# Side-chain swaps in a minibinder against a Bacillota lipoprotein

The target was a Bacillota lipoprotein, or possibly one domain of it.

Target sequence: MALVVLVGLYGCAQQQEPGPQKNTGWTEVAIDTGKAKLLQEEVDNGHRPGLLDPHQVIYEFLEGQLKISGSEVQEIKEVDEKVKGLPEGKVIQVTLHDGKVLQLSLVQPVRKGPTGIWQVEGYRFLK

Starting binder sequence: NPFFRFVFDFLDILSRRNERDEFIRRLVRIMSLILVELSKQYRRAEGDPRRQRRILRKAIIAVILFLIILIAYLIRERRRQ

Here is the predicted structure of the unmutated complex.
Amino acid sequence: MALVVLVGLYGCAQQQEPGPQKNTGWTEVAIDTGKAKLLQEEVDNGHRPGLLDPHQVIYEFLEGQLKISGSEVQEIKEVDEKVKGLPEGKVIQVTLHDGKVLQLSLVQPVRKGPTGIWQVEGYRFLK
Amino acid sequence: NPFFRFVFDFLDILSRRNERDEFIRRLVRIMSLILVELSKQYRRAEGDPRRQRRILRKAIIAVILFLIILIAYLIRERRRQ
Repeated sequence: MALVVLVGLYGCAQQQEPGPQKNTGWTEVAIDTGKAKLLQEEVDNGHRPGLLDPHQVIYEFLEGQLKISGSEVQEIKEVDEKVKGLPEGKVIQVTLHDGKVLQLSLVQPVRKGPTGIWQVEGYRFLK
Repeated sequence: NPFFRFVFDFLDILSRRNERDEFIRRLVRIMSLILVELSKQYRRAEGDPRRQRRILRKAIIAVILFLIILIAYLIRERRRQ
């Protein structure tokens, strides 16, 4: 039973909880520093250049982790989230065609700047 | 924008099929950084379709220049054989 609850935080298929309401806190996504360094090396060698674009990372996360197809996405916009205290992270809001709204927080875990990959560090549903 | 996604996917394929060619890998890396910046500018121009078209035109020109350089390099490589 406990394992099923934990898996539900990582998979879109586990969003069968018909929670009617807002997620008031962030769901943290563990970032494996070792794997992040390997991905950065791949990108430095010209592979997977989409990891340099936060919007491409969001689509991959939605499809892979949350099982949300890119076709369900209505709008993606950056949100000024100064109060949240993630000085280097970006908060990006995703609006789905069915009316759901979620926010993702993205960071560059290996190296900052235009050559650093992005990864999702957390997300939350607003409605 | 589907244009940027298509070009990123193309660059990934090109890099993987030419992994041992340092020139191609460097060229893909430079092009990737240019496209990332143009993609960012395109998103920031939301609500200004005139600016968005200008940015997209810059991206298309960059892709054309990239292809010209790549083709010239590939012709040069064939002549060395």

All structures and changes in binding described here were computed, not measured.

## Candidate 1

The starting binder, the first reference, received Glu19→Asp and Arg43→Tyr. Loop residue Glu19 had rested against target His47. Arg43, in helix 2, had formed a salt bridge with target Asp53 and a hydrogen bond with His55.

The pair was flagged for a large predicted affinity gain and became the reference. Asp19 hydrogen-bonded to His47, while Tyr43 lay against target His55 and Ile76. New contacts included a salt bridge from binder Arg44 to target Glu78. An aromatic ring may suit the His55/Ile76 surface, though neither swap was tested alone.

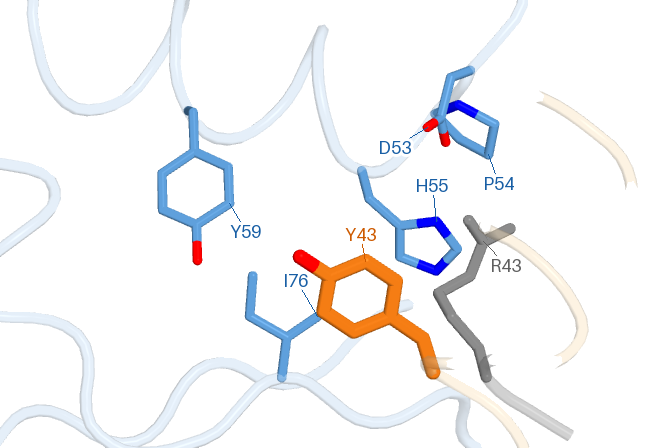
Arg43→Tyr near target Asp53, His55 and Ile76, with the old side chain gray, the new one orange and target residues blue. In every panel, a dashed line is a polar contact in that particular model; the text follows the consensus of the predictions, so the two can differ.

## Candidate 2

Arg25→Asn and Ser39→Asn both altered helix 2. Arg25 had grazed target Asn45, and Ser39 had hydrogen-bonded to target Asp53.

Following these swaps, the modelled complex was far less stable. Asn39 kept the hydrogen bond and pressed against Asp53, while Asn25 made no lasting contact. Binder Asn1 also lost its backbone hydrogen bond to target Tyr59. The larger amide at 39 may have nudged the binder out of position.

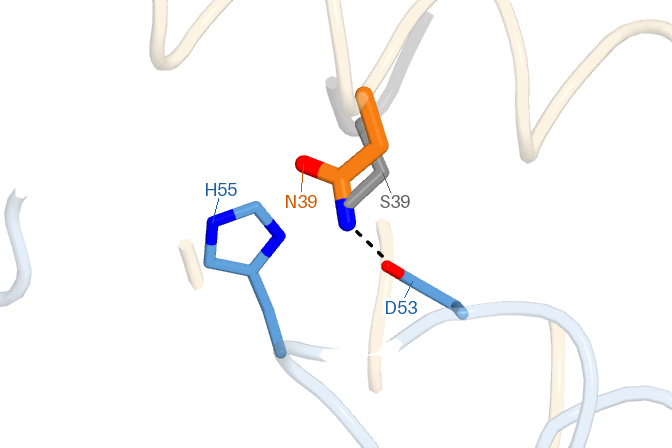
Ser39→Asn beside target Asp53 and His55.

## Candidate 3

This candidate combined Phe4→Leu and Phe8→Met in helix 1 with Ser32→Phe and Val36→Lys in helix 2. Phe8 had covered target Pro49, Gly50, Asp53 and Gln56, and Val36 had sat against Leu52 and Asp53. Phe4 had brushed Gln56, and Ser32 had brushed Pro49 and Leu52.

The computed verdict was strongly detrimental, and no reliable binding pose emerged. Losing the Phe8 ring, adding bulk at 32 or putting a charge beside target Leu52 could each have contributed.

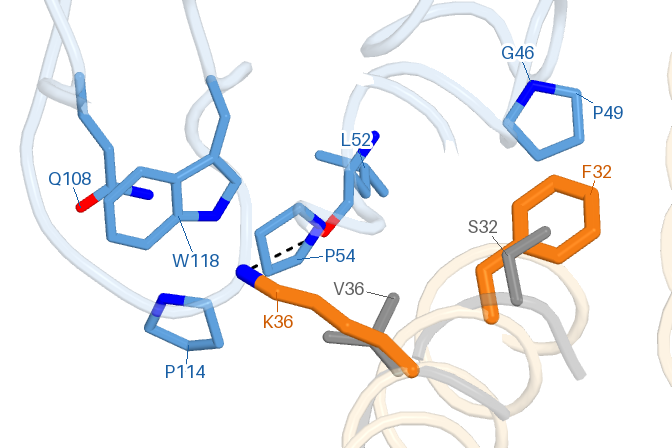
Val36→Lys and Ser32→Phe near target Pro49, Leu52 and Pro54.

## Candidate 4

The swaps were Leu14→Ile and Asp19→Glu. Leu14, in helix 1, had made no lasting target contact, while Asp19 had hydrogen-bonded to target His47.

Relative to the reference, the candidate was predicted to bind about the same, and it was not kept. Ile14 also stayed off the target, and Glu19 only grazed His47. That hydrogen bond seemed dispensable, which pointed indirectly to Tyr43 as the larger contributor in candidate 1.

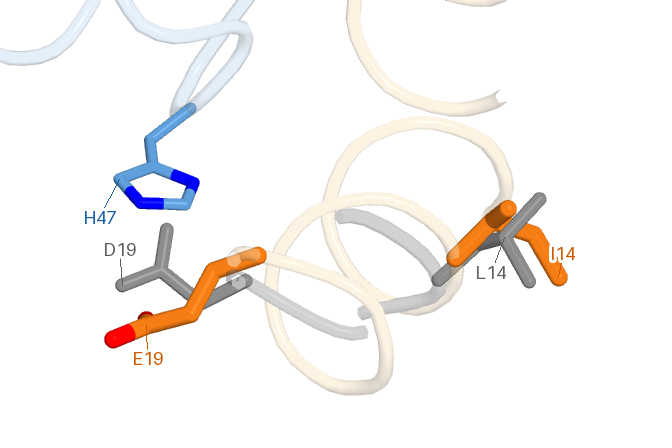
Asp19→Glu and Leu14→Ile, shown with target His47.

## Candidate 5

Arg5→Ala and Ser15→Leu in helix 1 came with Arg25→Lys and Arg29→Gln in helix 2. Arg5 had lain against target Gln56 and Tyr59 and paired with Glu63. Ser15 had hydrogen-bonded to the backbone of target Gly46. Arg25 had skimmed target Asn45, and Arg29 had sat near the like-charged target Arg111.

I called this set a heavy loser for predicted binding, and the binder could not be placed with confidence. Leucine has no hydroxyl to offer the target backbone and may have been too large there, though the other swaps clouded the cause.

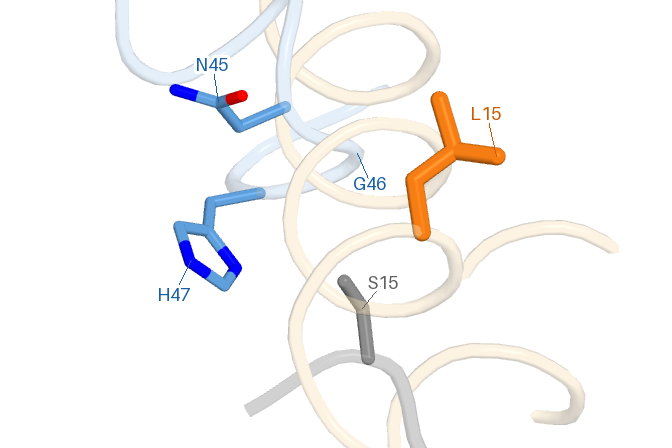
Ser15→Leu laid onto the reference pose, beside target Asn45, Gly46 and His47.

## Candidate 6

Phe8→Arg, Asp12→Ser, Asp19→Ala and Leu33→Ala were made together. Phe8 had covered the patch around target Pro49 and Gly50. Asp12, a helical turn away, had hydrogen-bonded to the backbone of target Arg48 and rested on Arg48 and Pro49. Asp19 had bonded to target His47, and Leu33, in helix 2, had lightly touched Leu52, Pro114 and Thr115.

With these swaps, recognition of the target was expected to deteriorate sharply. No dependable pose remained, plausibly because helix 1 had lost both its ring at 8 and its carboxylate at 12.

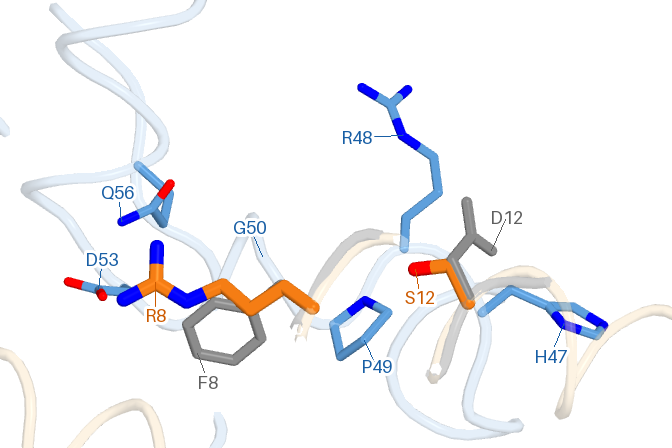
Phe8→Arg and Asp12→Ser laid onto the reference pose, near target Arg48, Pro49, Gly50 and Asp53.

## Candidate 7

Phe4→Leu was paired with Asp19→Glu. Phe4 had only brushed target Gln56, and Asp19 had hydrogen-bonded to target His47.

The pair was flagged for a predicted affinity loss. Leu4 still brushed Gln56, and Glu19 leaned on His47 without the hydrogen bond. Because Glu19 had been tolerated in candidate 4, Leu4 was the likelier cause, though its contacts did not show why.

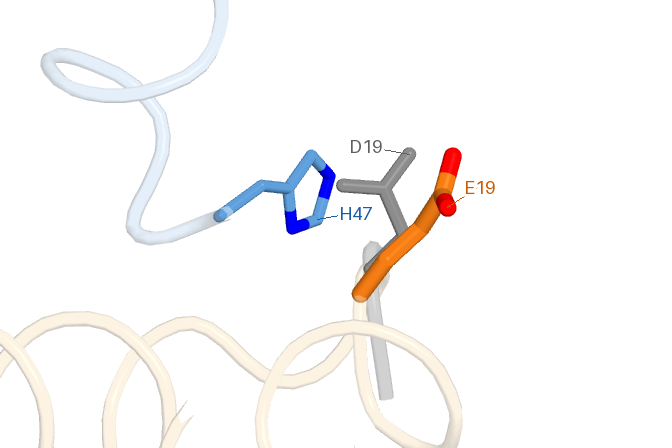
Asp19→Glu next to target His47.

## Candidate 8

Asp12→Ala and Asp19→Thr removed two binder carboxylates. Asp12 had gripped the backbone of target Arg48, and Asp19 had bonded to target His47.

The complex was predicted to be much less stable, with no trustworthy pose. Since the bond from position 19 had earlier seemed expendable, suspicion fell on position 12. Alanine can neither accept a side-chain hydrogen bond nor complement the nearby arginine's charge.

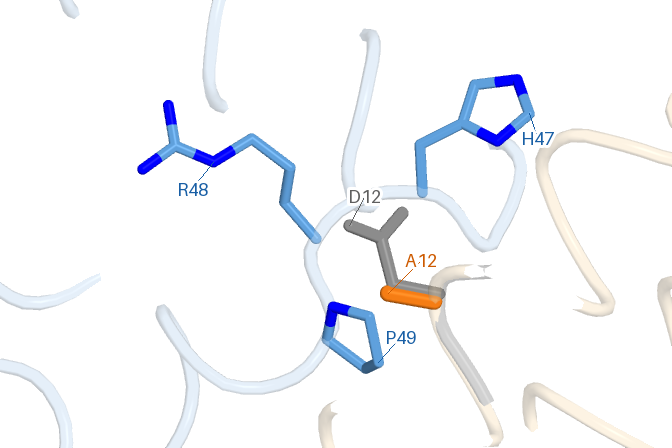
Asp12→Ala laid onto the reference pose, beside target His47, Arg48 and Pro49.

## Candidate 9

Ser15→Tyr accompanied Arg29→Ser. Ser15 had bonded to the backbone of target Gly46, while Arg29 had been close to the positive charge of target Arg111.

The modelled verdict was severely detrimental, and the binding mode became uncertain. As in candidate 5, a bulky residue at 15 may not have fitted against the target loop, but both candidates also changed position 29.

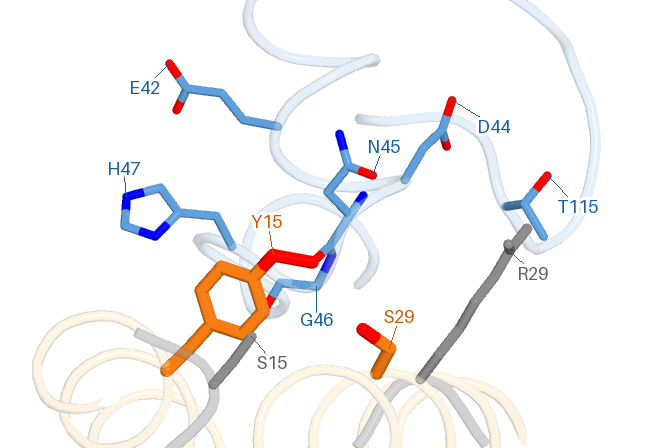
Ser15→Tyr and Arg29→Ser near target Asp44, Asn45, Gly46 and His47.

## Candidate 10

Asn1→Gly, at the binder's N-terminus, joined Leu11→Met, Ser15→Ala and Arg16→Gln in helix 1. Asn1 and Ser15 had made hydrogen bonds involving backbone atoms, to target Tyr59 and Gly46 respectively. Leu11 had grazed target Gly46 and Pro49, and Arg16 had rested on His47.

Against the reference, this candidate was expected to bind worse. Met11 settled on Pro49 and binder Arg29 paired with target Asp44, but Gly1, Ala15 and Gln16 made only faint contacts. The two lost hydrogen bonds may have outweighed the gains. The pose survived with a small residue at 15, consistent with limited room there.

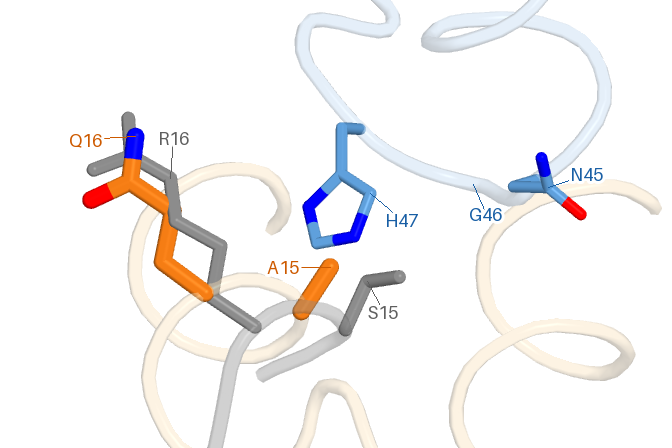
Ser15→Ala and Arg16→Gln beside target Asn45, Gly46 and His47.

## Candidate 11

Arg5→Ser and Asp12→Trp both changed helix 1. Arg5 had contacted target Gln56, Tyr59 and Glu63, and Asp12 had nestled against target Arg48 and Pro49.

I judged the pair a major loser for predicted binding, and the model found no convincing placement. A large indole is probably a poor substitute for a short carboxylate bonded to the target backbone, although trimming Arg5 may also have mattered.

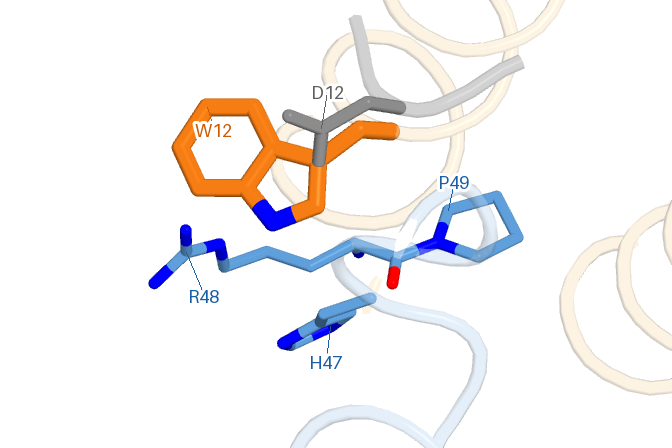
Asp12→Trp near target His47, Arg48 and Pro49.

## Candidate 12

Phe4→Gln and Phe8→Val replaced two neighboring rings on helix 1. Phe4 had skimmed target Gln56, while Phe8 had spanned target Pro49, Gly50, Asp53 and Gln56.

Recognition was predicted to fall off steeply, and no pose was credible. Glycine leaves the target backbone exposed, so a flat ring may cover this patch better than valine, methionine or arginine. Position 8, however, was never changed alone.

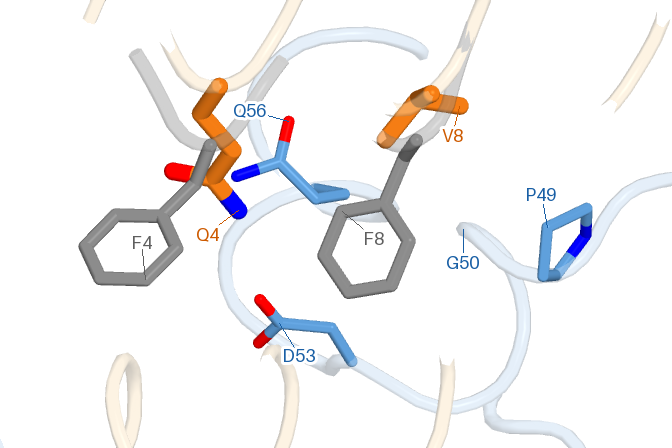
Phe8→Val and Phe4→Gln laid onto the reference pose, near target Pro49, Gly50, Asp53 and Gln56.

## Candidate 13

Asn1→Ser and Glu46→Ala changed the binder's N-terminus and the loop after helix 2. The Asn1 backbone had hydrogen-bonded to target Tyr59, and binder Glu46 had pressed against target Glu75.

These swaps were flagged for a predicted affinity gain, and the candidate became the reference. Ser1 kept the backbone bond, while Ala46 lightly touched target Glu75, Ile76 and Lys77. Relief of repulsion between the two glutamates was the likeliest explanation, though Ser1 may have contributed.

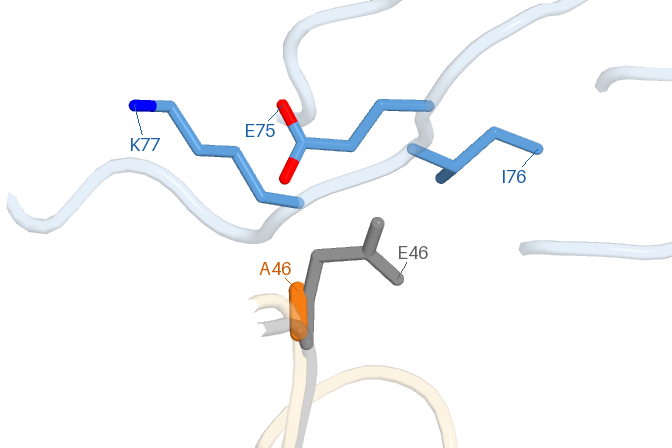
Glu46→Ala beside target Glu75, Ile76 and Lys77.

## Candidate 14

The swaps were Ser1→Val, Asp12→Glu, Arg16→Tyr and Tyr43→Thr. Ser1 had bonded to target Tyr59, and Asp12 to the Arg48 backbone. Arg16 had paired with target Glu42 and rested on His47, and Tyr43 had covered target His55 and Ile76.

Afterward, the computed complex was far less stable and had no well-defined pose. Glu12 kept the charge but may have been too long, while the other swaps gave up a salt bridge and aromatic packing. Their effects could not be separated.

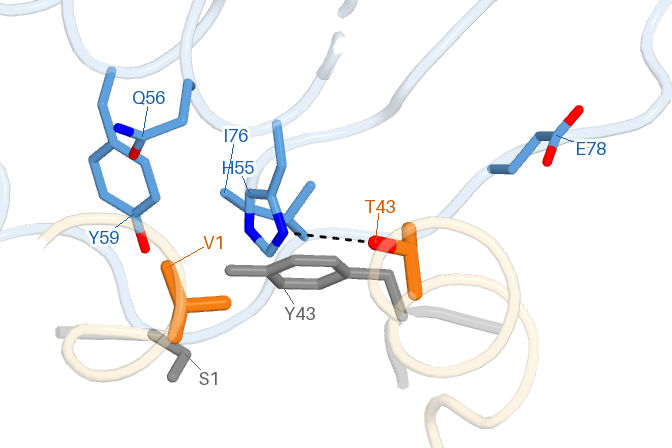
Tyr43→Thr and Ser1→Val near target His55, Tyr59 and Ile76.

## Candidate 15

Arg5→Lys and Val7→Ala in helix 1 were combined with Ile24→Val and Arg29→Leu in helix 2. Arg5 had lain on target Gln56 and Tyr59 and paired with Glu63. Arg29 had grazed target Asp44 and Thr115, while Val7 and Ile24 had made no lasting target contact.

The predicted verdict was beneficial, and this became the reference. Lys5 only brushed Gln56, and Ala7 and Val24 stayed off the target. Leu29 settled against target Gly46, and binder Ser15 gained packing on Gly46 and a hydrogen bond to the Asn45 backbone. A snugger fit around this loop may have outweighed the lost salt bridge, though no swap was isolated.

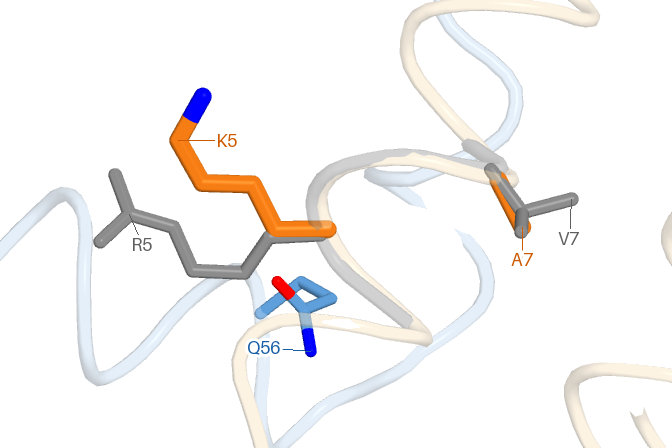
Arg5→Lys and Val7→Ala with target Gln56, the old binder laid onto the new pose.

## Candidate 16

Phe4→Met came with Val28→Glu. Phe4 had brushed target Gln56, and Val28, in helix 2, had brushed target Gly46.

Compared with the reference, the candidate was predicted to bind far worse. Met4 still grazed Gln56, but Glu28 made no lasting contact. Binder Ser39 gained a hydrogen bond to target His55, while Ser15 lost its bond to Asn45. The new charge may have unsettled the fit around Gly46, or Phe4 may have mattered more than its contacts suggested.

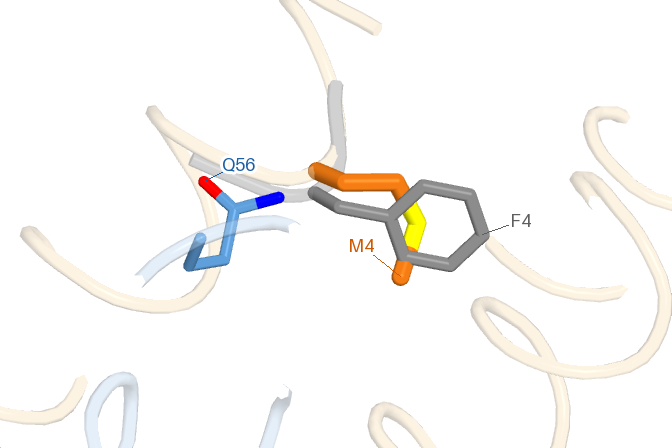
Phe4→Met next to target Gln56.

## The best design and what the target favors

Candidate 15 was the best design, predicted to bind far better than the start and with a confidently modelled interface. It carried Asn1→Ser, Arg5→Lys, Val7→Ala, Glu19→Asp, Ile24→Val, Arg29→Leu, Arg43→Tyr and Glu46→Ala.

Final binder sequence: SPFFKFAFDFLDILSRRNDRDEFVRRLVLIMSLILVELSKQYYRAAGDPRRQRRILRKAIIAVILFLIILIAYLIRERRRQ

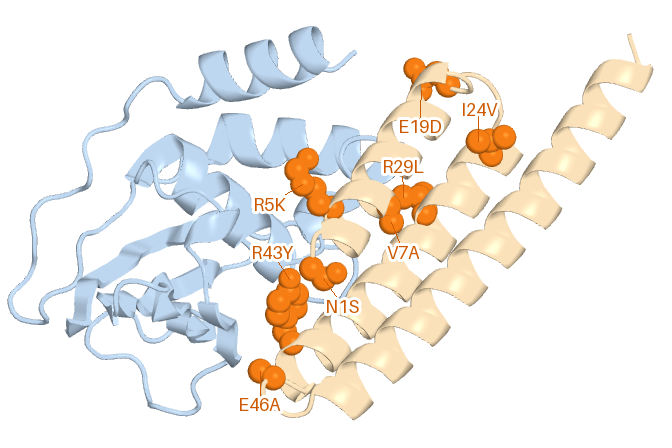
The final complex, with the target pale blue, the binder pale orange and side chains that differ from the start as orange spheres.

Because swaps always came in groups, preferences at single positions remain inferences. On binder helix 1, the predictions favor a phenylalanine at 8 over target Pro49 and Gly50, an aspartate at 12 against the Arg48 backbone, and a small hydroxyl at 15 for the Asn45 and Gly46 backbone. Arg16 adds a salt bridge to target Glu42, and the loop at 19 appears to accept either acidic residue.

On helix 2, they favor nonpolar side chains at 29, 33 and 36, facing target Gly46, Pro114/Thr115 and Leu52 respectively. They also favor a serine at 39 for target Asp53, an aromatic ring at 43 over His55 and Ile76, and an arginine at 44 for Glu78.

The predictions argue against replacing binder Phe4, Phe8 or Asp12, adding bulk at 15, or placing an acid at 28 or at binder position 46, where a small neutral residue seems to sit better beside target Glu75.